# Substitutions in a minibinder against a halobacterial universal stress protein

The binder covered an exposed strand, with its neighbouring helices and loops, on a nucleotide-binding universal stress protein (UspA family) from Halobacteria. All structures and outcomes came from computer prediction, with nothing measured in the laboratory.

Target sequence: MAIVAAIDDSDRAATVLAEAQTLAADLDEELHAIHVLERSELVEVLEKDVEGQDLTDNYEVQQVGENLVDRALDNSDPEPNISVRVGDPGTEIAAYADDEEARYVVIGGRQRSPTGKALFGSVTQDVIFDSPAPVINVAIE

Starting binder, 86 residues: SEAEIDRTVREAKAALRDDNEKQKSGIRYYFAVGNKRLVLSADAERGLLIAEYVSVTGGKTRRLAFFASFEFLERAMEAVEVLLRQ

Here is the predicted structure of the unmutated complex.
């Protein structure tokens, strides 16, 4: 099984990865880092719109994920398997977690009302409700 | 202690399972183990369990929220147990 960390280009990525590394080490599980490029971001990366193509192995797309992890990762043990998907973040994270048989999914969504009301952005809510495994949201104060 | 952790996890699972079976939502269960605090609840309308974990060590706060459908209660509580033992 796997620990799947969903990361983006934000200052929360390091904390998400660190918590996922700790969990993966404690459970002796593989660590996966996934980043999802939305279609608008893909156009900027490739400078063109590419419909229907499977870009999972595209060098430029993969480099986005590797650069995110390199900037965020302070410790390489365990080192993550890095994947980049293209599409709707909630859908792609849930599908990736299902494909890799995730034991847990780790995210870094901002929680605006911690006093019992979950006020998350739409991507975080989508992951929580669509995930095939328990979701762990990392909060930083 | 390991015995305190085991009791906490067992009581938490029993309470959450009972609340879900009876379609109760919003009841909060508070546990404290050492420097760690755990708040558990069920949202039976959405079919979710929610666990909020907080620990403070050396002035730094570590805060995590767990969300899982009730079919994953055992797995979600395994992660909580790992955190409580740290």
């Amino acid at each position: 099984m796997a620990i799947v960390a969903a990361i983006d280009d934000s200052d929360r990525a390091a904390t998400v990865l660190a918590e996922a590394q700790t969990l993966a080490a404690d459970l002796d599980e593989e660590l996966h880092a996934i980043h999802v490029l939305e279609r608008s971001e893909l156009v900027e990366v490739l400078e063109k719109d590419v419909e229907g193509q499977d870009l999972t192995d595209n060098y430029e797309v993969q480099q986005v994920g590797e650069n995110l992890v390199d900037r965020a990762l302070d410790n390489s043990d365990p080192e993550p398997n890095i994947s980049v998907r293209v599409g709707d973040p909630g859908t792609e994270i849930a599908a990736y977690a299902d494909d890799e048989e995730a034991r847990y999914v780790v995210i870094g969504g901002r929680q605006r009302s911690p006093t019992g009301k979950a006020l998350f952005g739409s991507v975080t809510q989508d992951v929580i409700f669509d995930s095939p495994a328990p979701v762990i949201n990392v909060a930083i104060e | 202690s390991e015995a305190e952790i085991d009791r906490t996890v067992r009581e938490a699972k029993a309470a959450l399972r009972d609340d879900n079976e009876k379609q109760k939502s919003g009841i909060r269960y508070y546990f404290a183990v050492g420097n760690k605090r755990l708040v558990l609840s069920a949202d039976a309308e959405r079919g979710l369990l929610i666990a909020e974990y907080v620990s403070v060590t050396g002035g730094k706060t570590r805060r995590l929220a767990f969300f899982a459908s009730f079919e994953f209660l055992e797995r979600a509580m395994e992660a909580v147990e790992v955190l409580l033992r740290q």

The binder's fourth strand paired with the target's strand through backbone hydrogen bonds, linking Arg63, Ala65 and Phe67 to target Ala139, Asn137 and Val135, respectively. Its second helix lay across target Pro134, Tyr104 and Asp26. Each variant was compared with its parent, the best design up to that point.

## R63M and R75F

With R63M and R75F, computed binding went down sharply. Met63 kept the strand pairing but lost arginine's salt bridge to target Glu141. On the helix, Phe75 traded packing against target Arg103 and Tyr104 for Met1. Neither substitution could be blamed separately.

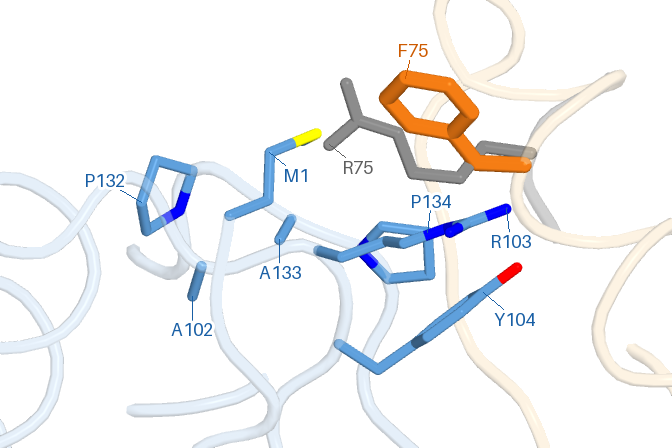
R75F near target Arg103, Tyr104 and Pro134, with the old side chain gray, the new one orange and target residues blue. Only one of the repeated predictions is pictured each time, with dashes for its possible hydrogen bonds; the text goes by what most predictions agree on, which may be fewer bonds.

## F67M

F67M made the modelled interface deteriorate greatly. Methionine retained this strand position's contacts with target Phe120 and Ile128 and also reached Asn137. A flat, rigid ring probably suited that hydrophobic patch better than a flexible chain.

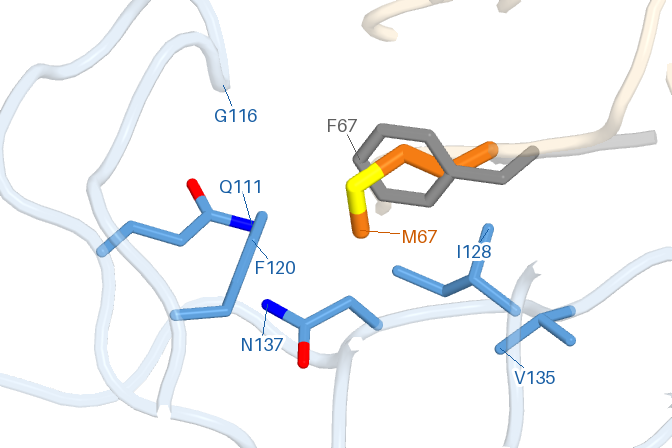
F67M beside target Phe120, Ile128 and Asn137.

## A79M

Computed binding went down with A79M, in the second helix. Alanine had rested against target Tyr104; methionine added Leu23 and Ile136, but binder Val82 lost contact with target Asp26. The extra bulk may have disturbed the seating of the helix.

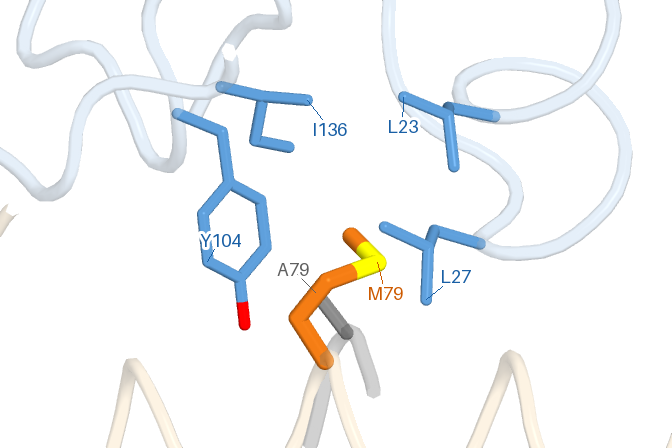
A79M among target Leu23, Tyr104 and Ile136.

## L64K and A76W

Combining L64K with A76W sent computed binding far down, and the binder could not be placed reliably. In the parent, Leu64 touched target Glu19, Ile136 and Val138, while Ala76 met target Pro134. A buried charge or crowding by tryptophan could have been responsible.

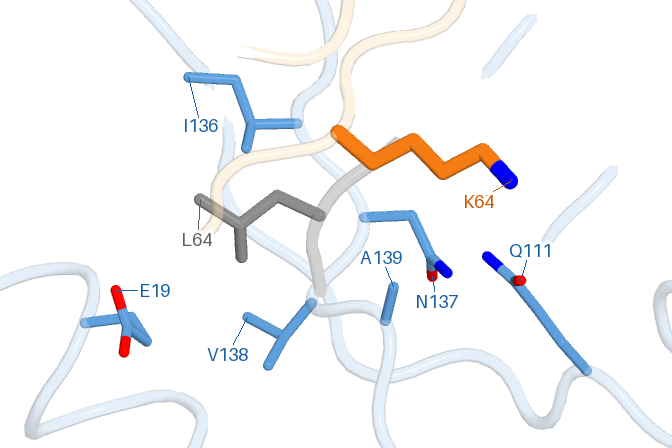
L64K near target Glu19, Ile136 and Val138.

## L64R and R75L

The modelled interface deteriorated severely with L64R and R75L, leaving no trustworthy arrangement from which to read contacts. The pair put a charge at a largely hydrophobic strand site and removed the arginine that had lain against target Arg103, Tyr104 and Pro134. Either might have mattered.

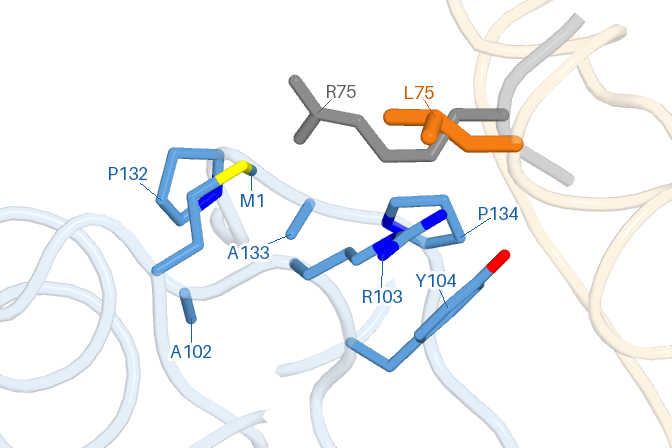
R75L near target Arg103, Tyr104 and Pro134.

## F67Q

F67Q brought computed binding down steeply. Glutamine still touched target Phe120 and Ile128, although binder Leu64 lost target Ile136. A polar amide was presumably a poor replacement for an aromatic ring on this nonpolar surface.

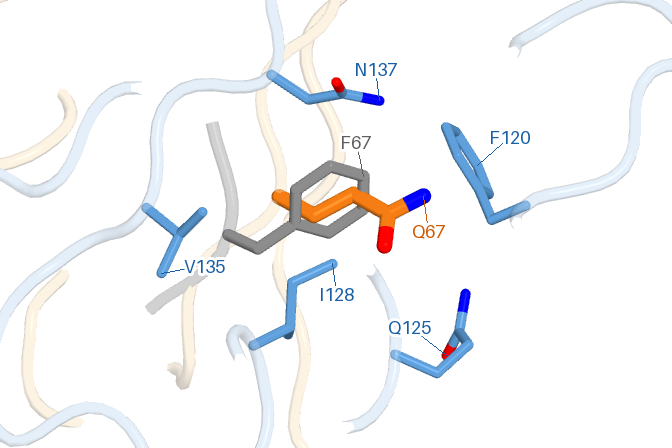
F67Q beside target Phe120, Ile128 and Val135.

## R46N and R63N

With R46N and R63N, the modelled interface improved, and this variant became the parent. Asn46, in a loop, stayed against target Phe129. Asn63 kept its backbone bond and packing with target Ala139 but gave up the Glu141 salt bridge, which was therefore dispensable here. No new contact explained the gain.

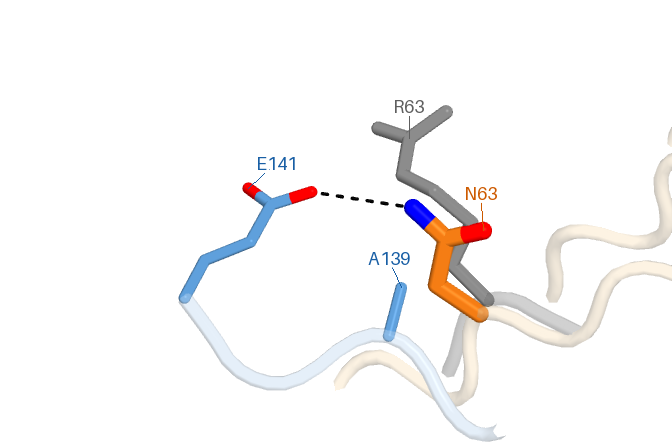
R63N beside target Ala139 and Glu141.

## A68V

A68V, on the fourth strand, caused a large drop in computed binding. Valine still touched target Pro134, and contacts formed elsewhere, but binder Arg75 lost its packing against target Arg103 and Tyr104, and binder Ala76 left Pro134. Even modest bulk here seemed to unsettle the adjacent helix.

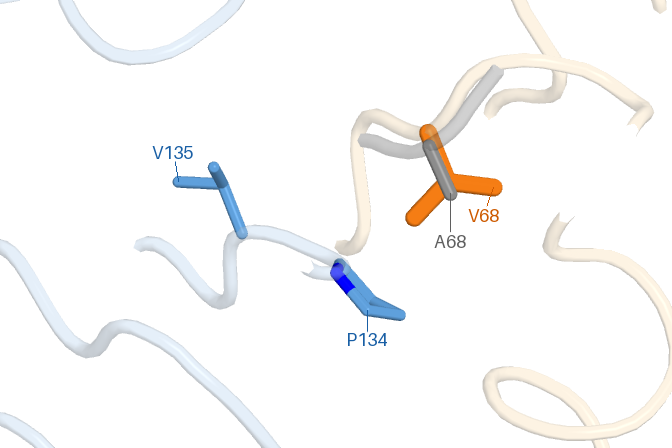
A68V beside target Pro134 and Val135.

## R62G and A68K

Under R62G and A68K, the modelled interface deteriorated badly, and the binder's position became uncertain. Glycine removed the side chain that had formed a salt bridge with target Glu19, while lysine brought length and charge to the site facing target Pro134.

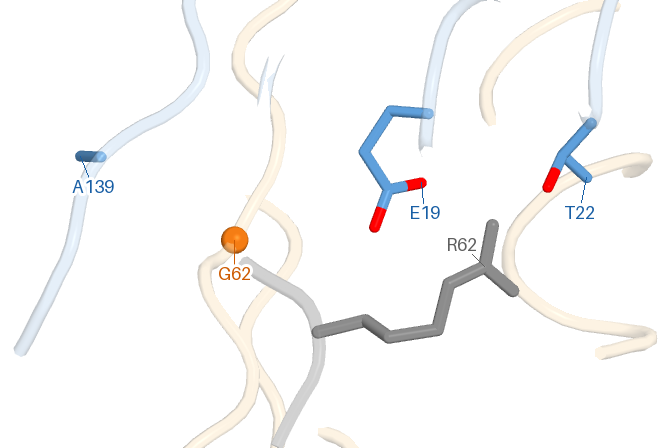
R62G near target Glu19, Thr22 and Ala139.

## A68K

A68K alone also drove computed binding far down. Unlike alanine, lysine found no stable partner, and the binder shifted. Its Arg75 stopped packing against target Arg103 and Tyr104, and its Gln86 lost a hydrogen bond to target Asp26. Space beside target Pro134 appeared too tight for lysine.

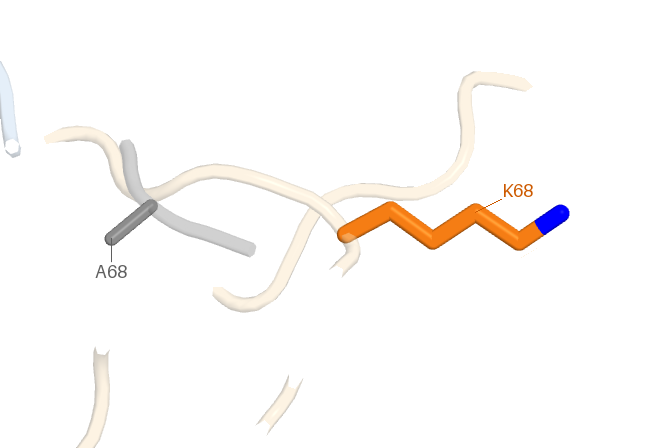
A68K with the parent overlaid on the new pose, and no target residue close enough to draw.

## A65H and F67L

The strand substitutions A65H and F67L made the modelled interface much worse. Both kept their backbone bonds, and His65 added a hydrogen bond to target Gln111, but Leu67 no longer reached target Phe120. Losing the ring was a plausible cause, given the single substitutions there, though histidine may have contributed.

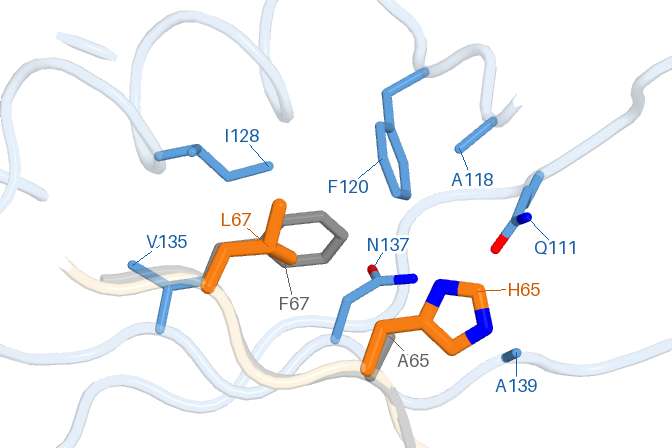
F67L and A65H near target Gln111, Phe120, Ile128 and Asn137.

## S1G and R75G

Computed binding fell heavily with S1G and R75G. The binder's first residue made no lasting target contact in either form. Gly75 kept the backbone hydrogen bond to target Tyr104 but lost all packing against Arg103, Tyr104 and Pro134, making it the likelier cause.

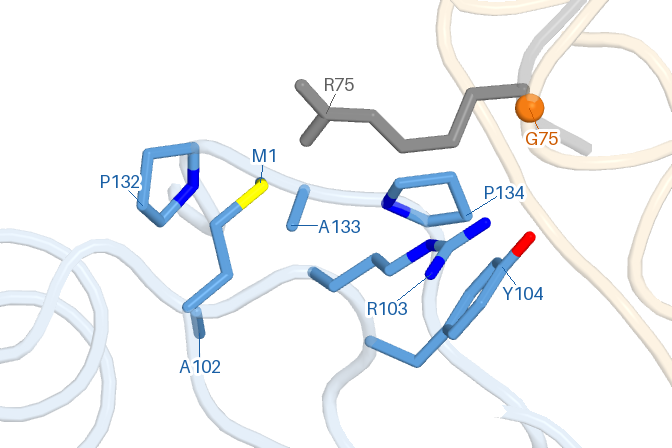
R75G near target Arg103, Tyr104 and Pro134.

## A65T

Computed binding went up with A65T, which was carried forward. Threonine preserved the backbone pairing with target Asn137, and binder Phe72 gained contact with target Ala133. Its β-branched side chain favours strand geometry and may have steadied the paired segment.

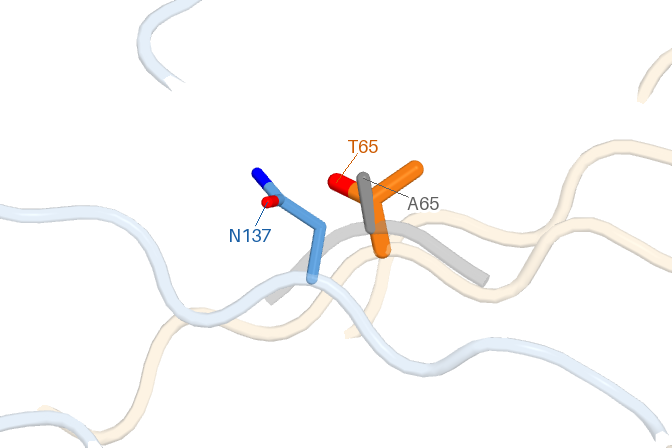
A65T beside target Asn137.

## A68R and A76M

Together, A68R and A76M caused the modelled interface to deteriorate markedly. Both alanines had touched target Pro134; Arg68 still did, but Met76 held no contact. Binder Phe72 also lost target Pro132 and Ala133, again suggesting crowding around this loop.

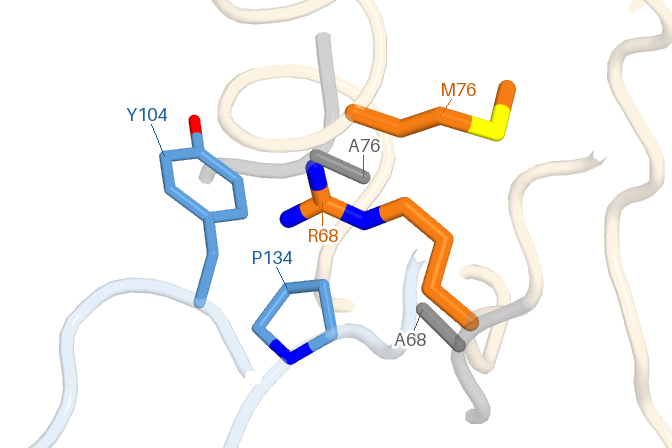
A68R and A76M near target Tyr104 and Pro134.

## V82I

V82I left computed binding essentially unchanged and was not kept. Late in the second helix, valine touched target Asp26 and Leu27, whereas isoleucine touched only Leu27. This site apparently accepted either branched side chain.

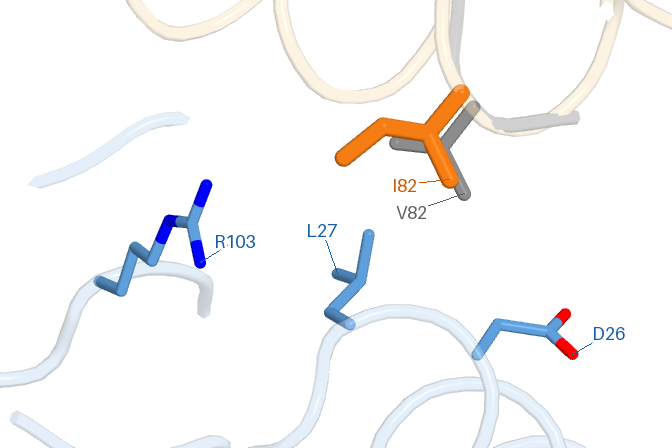
V82I near target Asp26, Leu27 and Arg103.

## F67Y

The modelled interface held level with F67Y, so the parent stayed. Tyrosine reproduced the packing against target Phe120 and Ile128 and the backbone bond to Val135. Set against methionine and glutamine, this supported a preference for an aromatic ring.

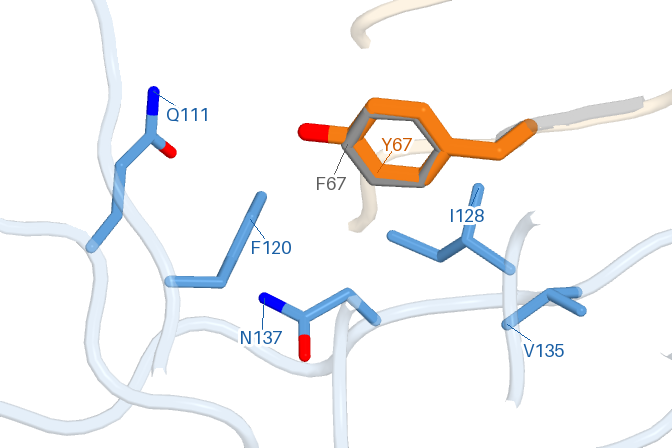
F67Y beside target Phe120, Ile128 and Val135.

## D19L and F66I

D19L with F66I improved the modelled interface, and both were retained. Binder position 19, in the first helix, had no steady target contact before or after. Phe66 had packed against target Ile136, whereas Ile66 only grazed Val135 and Ile136. Binder Ala76 lost target Pro134, but binder Glu78 gained packing against target Leu27 and Tyr104 and a hydrogen bond to the latter. The helix may have settled more favourably, although neither substitution could be credited alone.

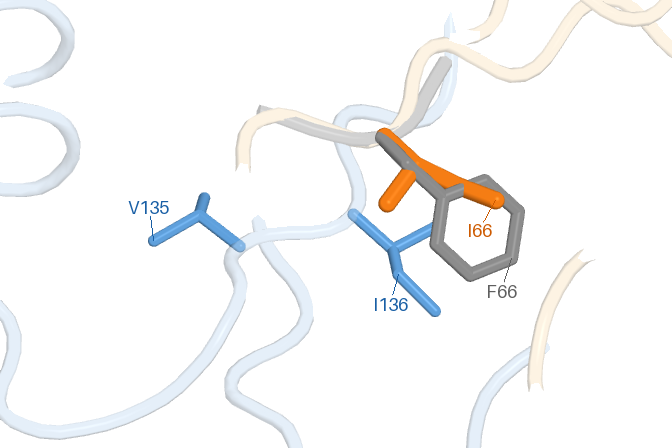
F66I beside target Val135 and Ile136.

## F72Q

With F72Q, computed binding stayed about the same, and the parent was retained. In this binder loop, phenylalanine had covered target Pro132, Ala133 and Pro134. Glutamine kept the latter two contacts and hydrogen-bonded to the Pro132 backbone, perhaps offsetting the lost packing.

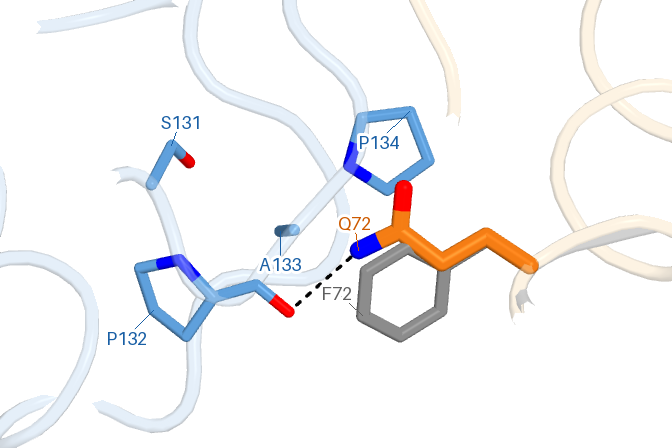
F72Q beside target Pro132, Ala133 and Pro134.

## D19L, R46N, R63N, A65T and F66I combined

The best design carried these five substitutions. Its interface was confidently predicted, and its computed binding was far above that of the start.

Final sequence: SEAEIDRTVREAKAALRDLNEKQKSGIRYYFAVGNKRLVLSADAENGLLIAEYVSVTGGKTRNLTIFASFEFLERAMEAVEVLLRQ

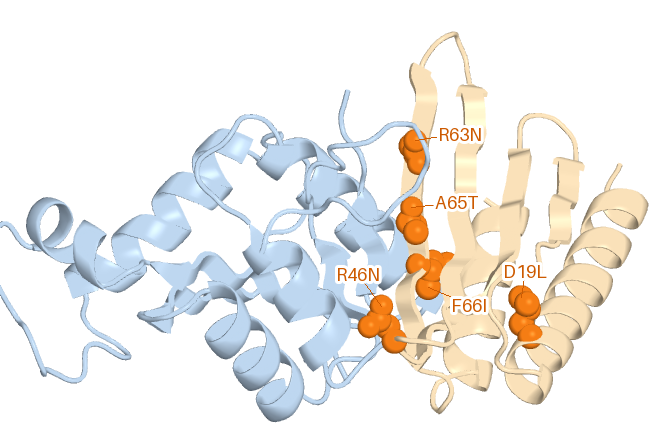
The final complex, with the target pale blue, the binder pale orange and side chains that differ from the start as orange spheres.

The predictions favoured a binder strand paired with target Val135, Asn137 and Ala139, carrying an aromatic ring at position 67 against target Phe120 and Ile128, threonine at 65, and a small alanine at 68 beside target Pro134. Asparagines at binder positions 46 and 63 were favoured as a pair, as were Leu19 and Ile66. On the binder's helix, alanine was preferred to methionine at 79, facing target Tyr104.

Evidence from double substitutions also favoured keeping the binder's hydrophobic Leu64, long Arg75 and small Ala76. Positions 72 and 82 were more forgiving, accepting glutamine and isoleucine, respectively. The predictions argued against losing the ring at 67, enlarging 68 or 79 and, less certainly, placing a positive charge at 64, replacing Arg75 or adding bulk at 76.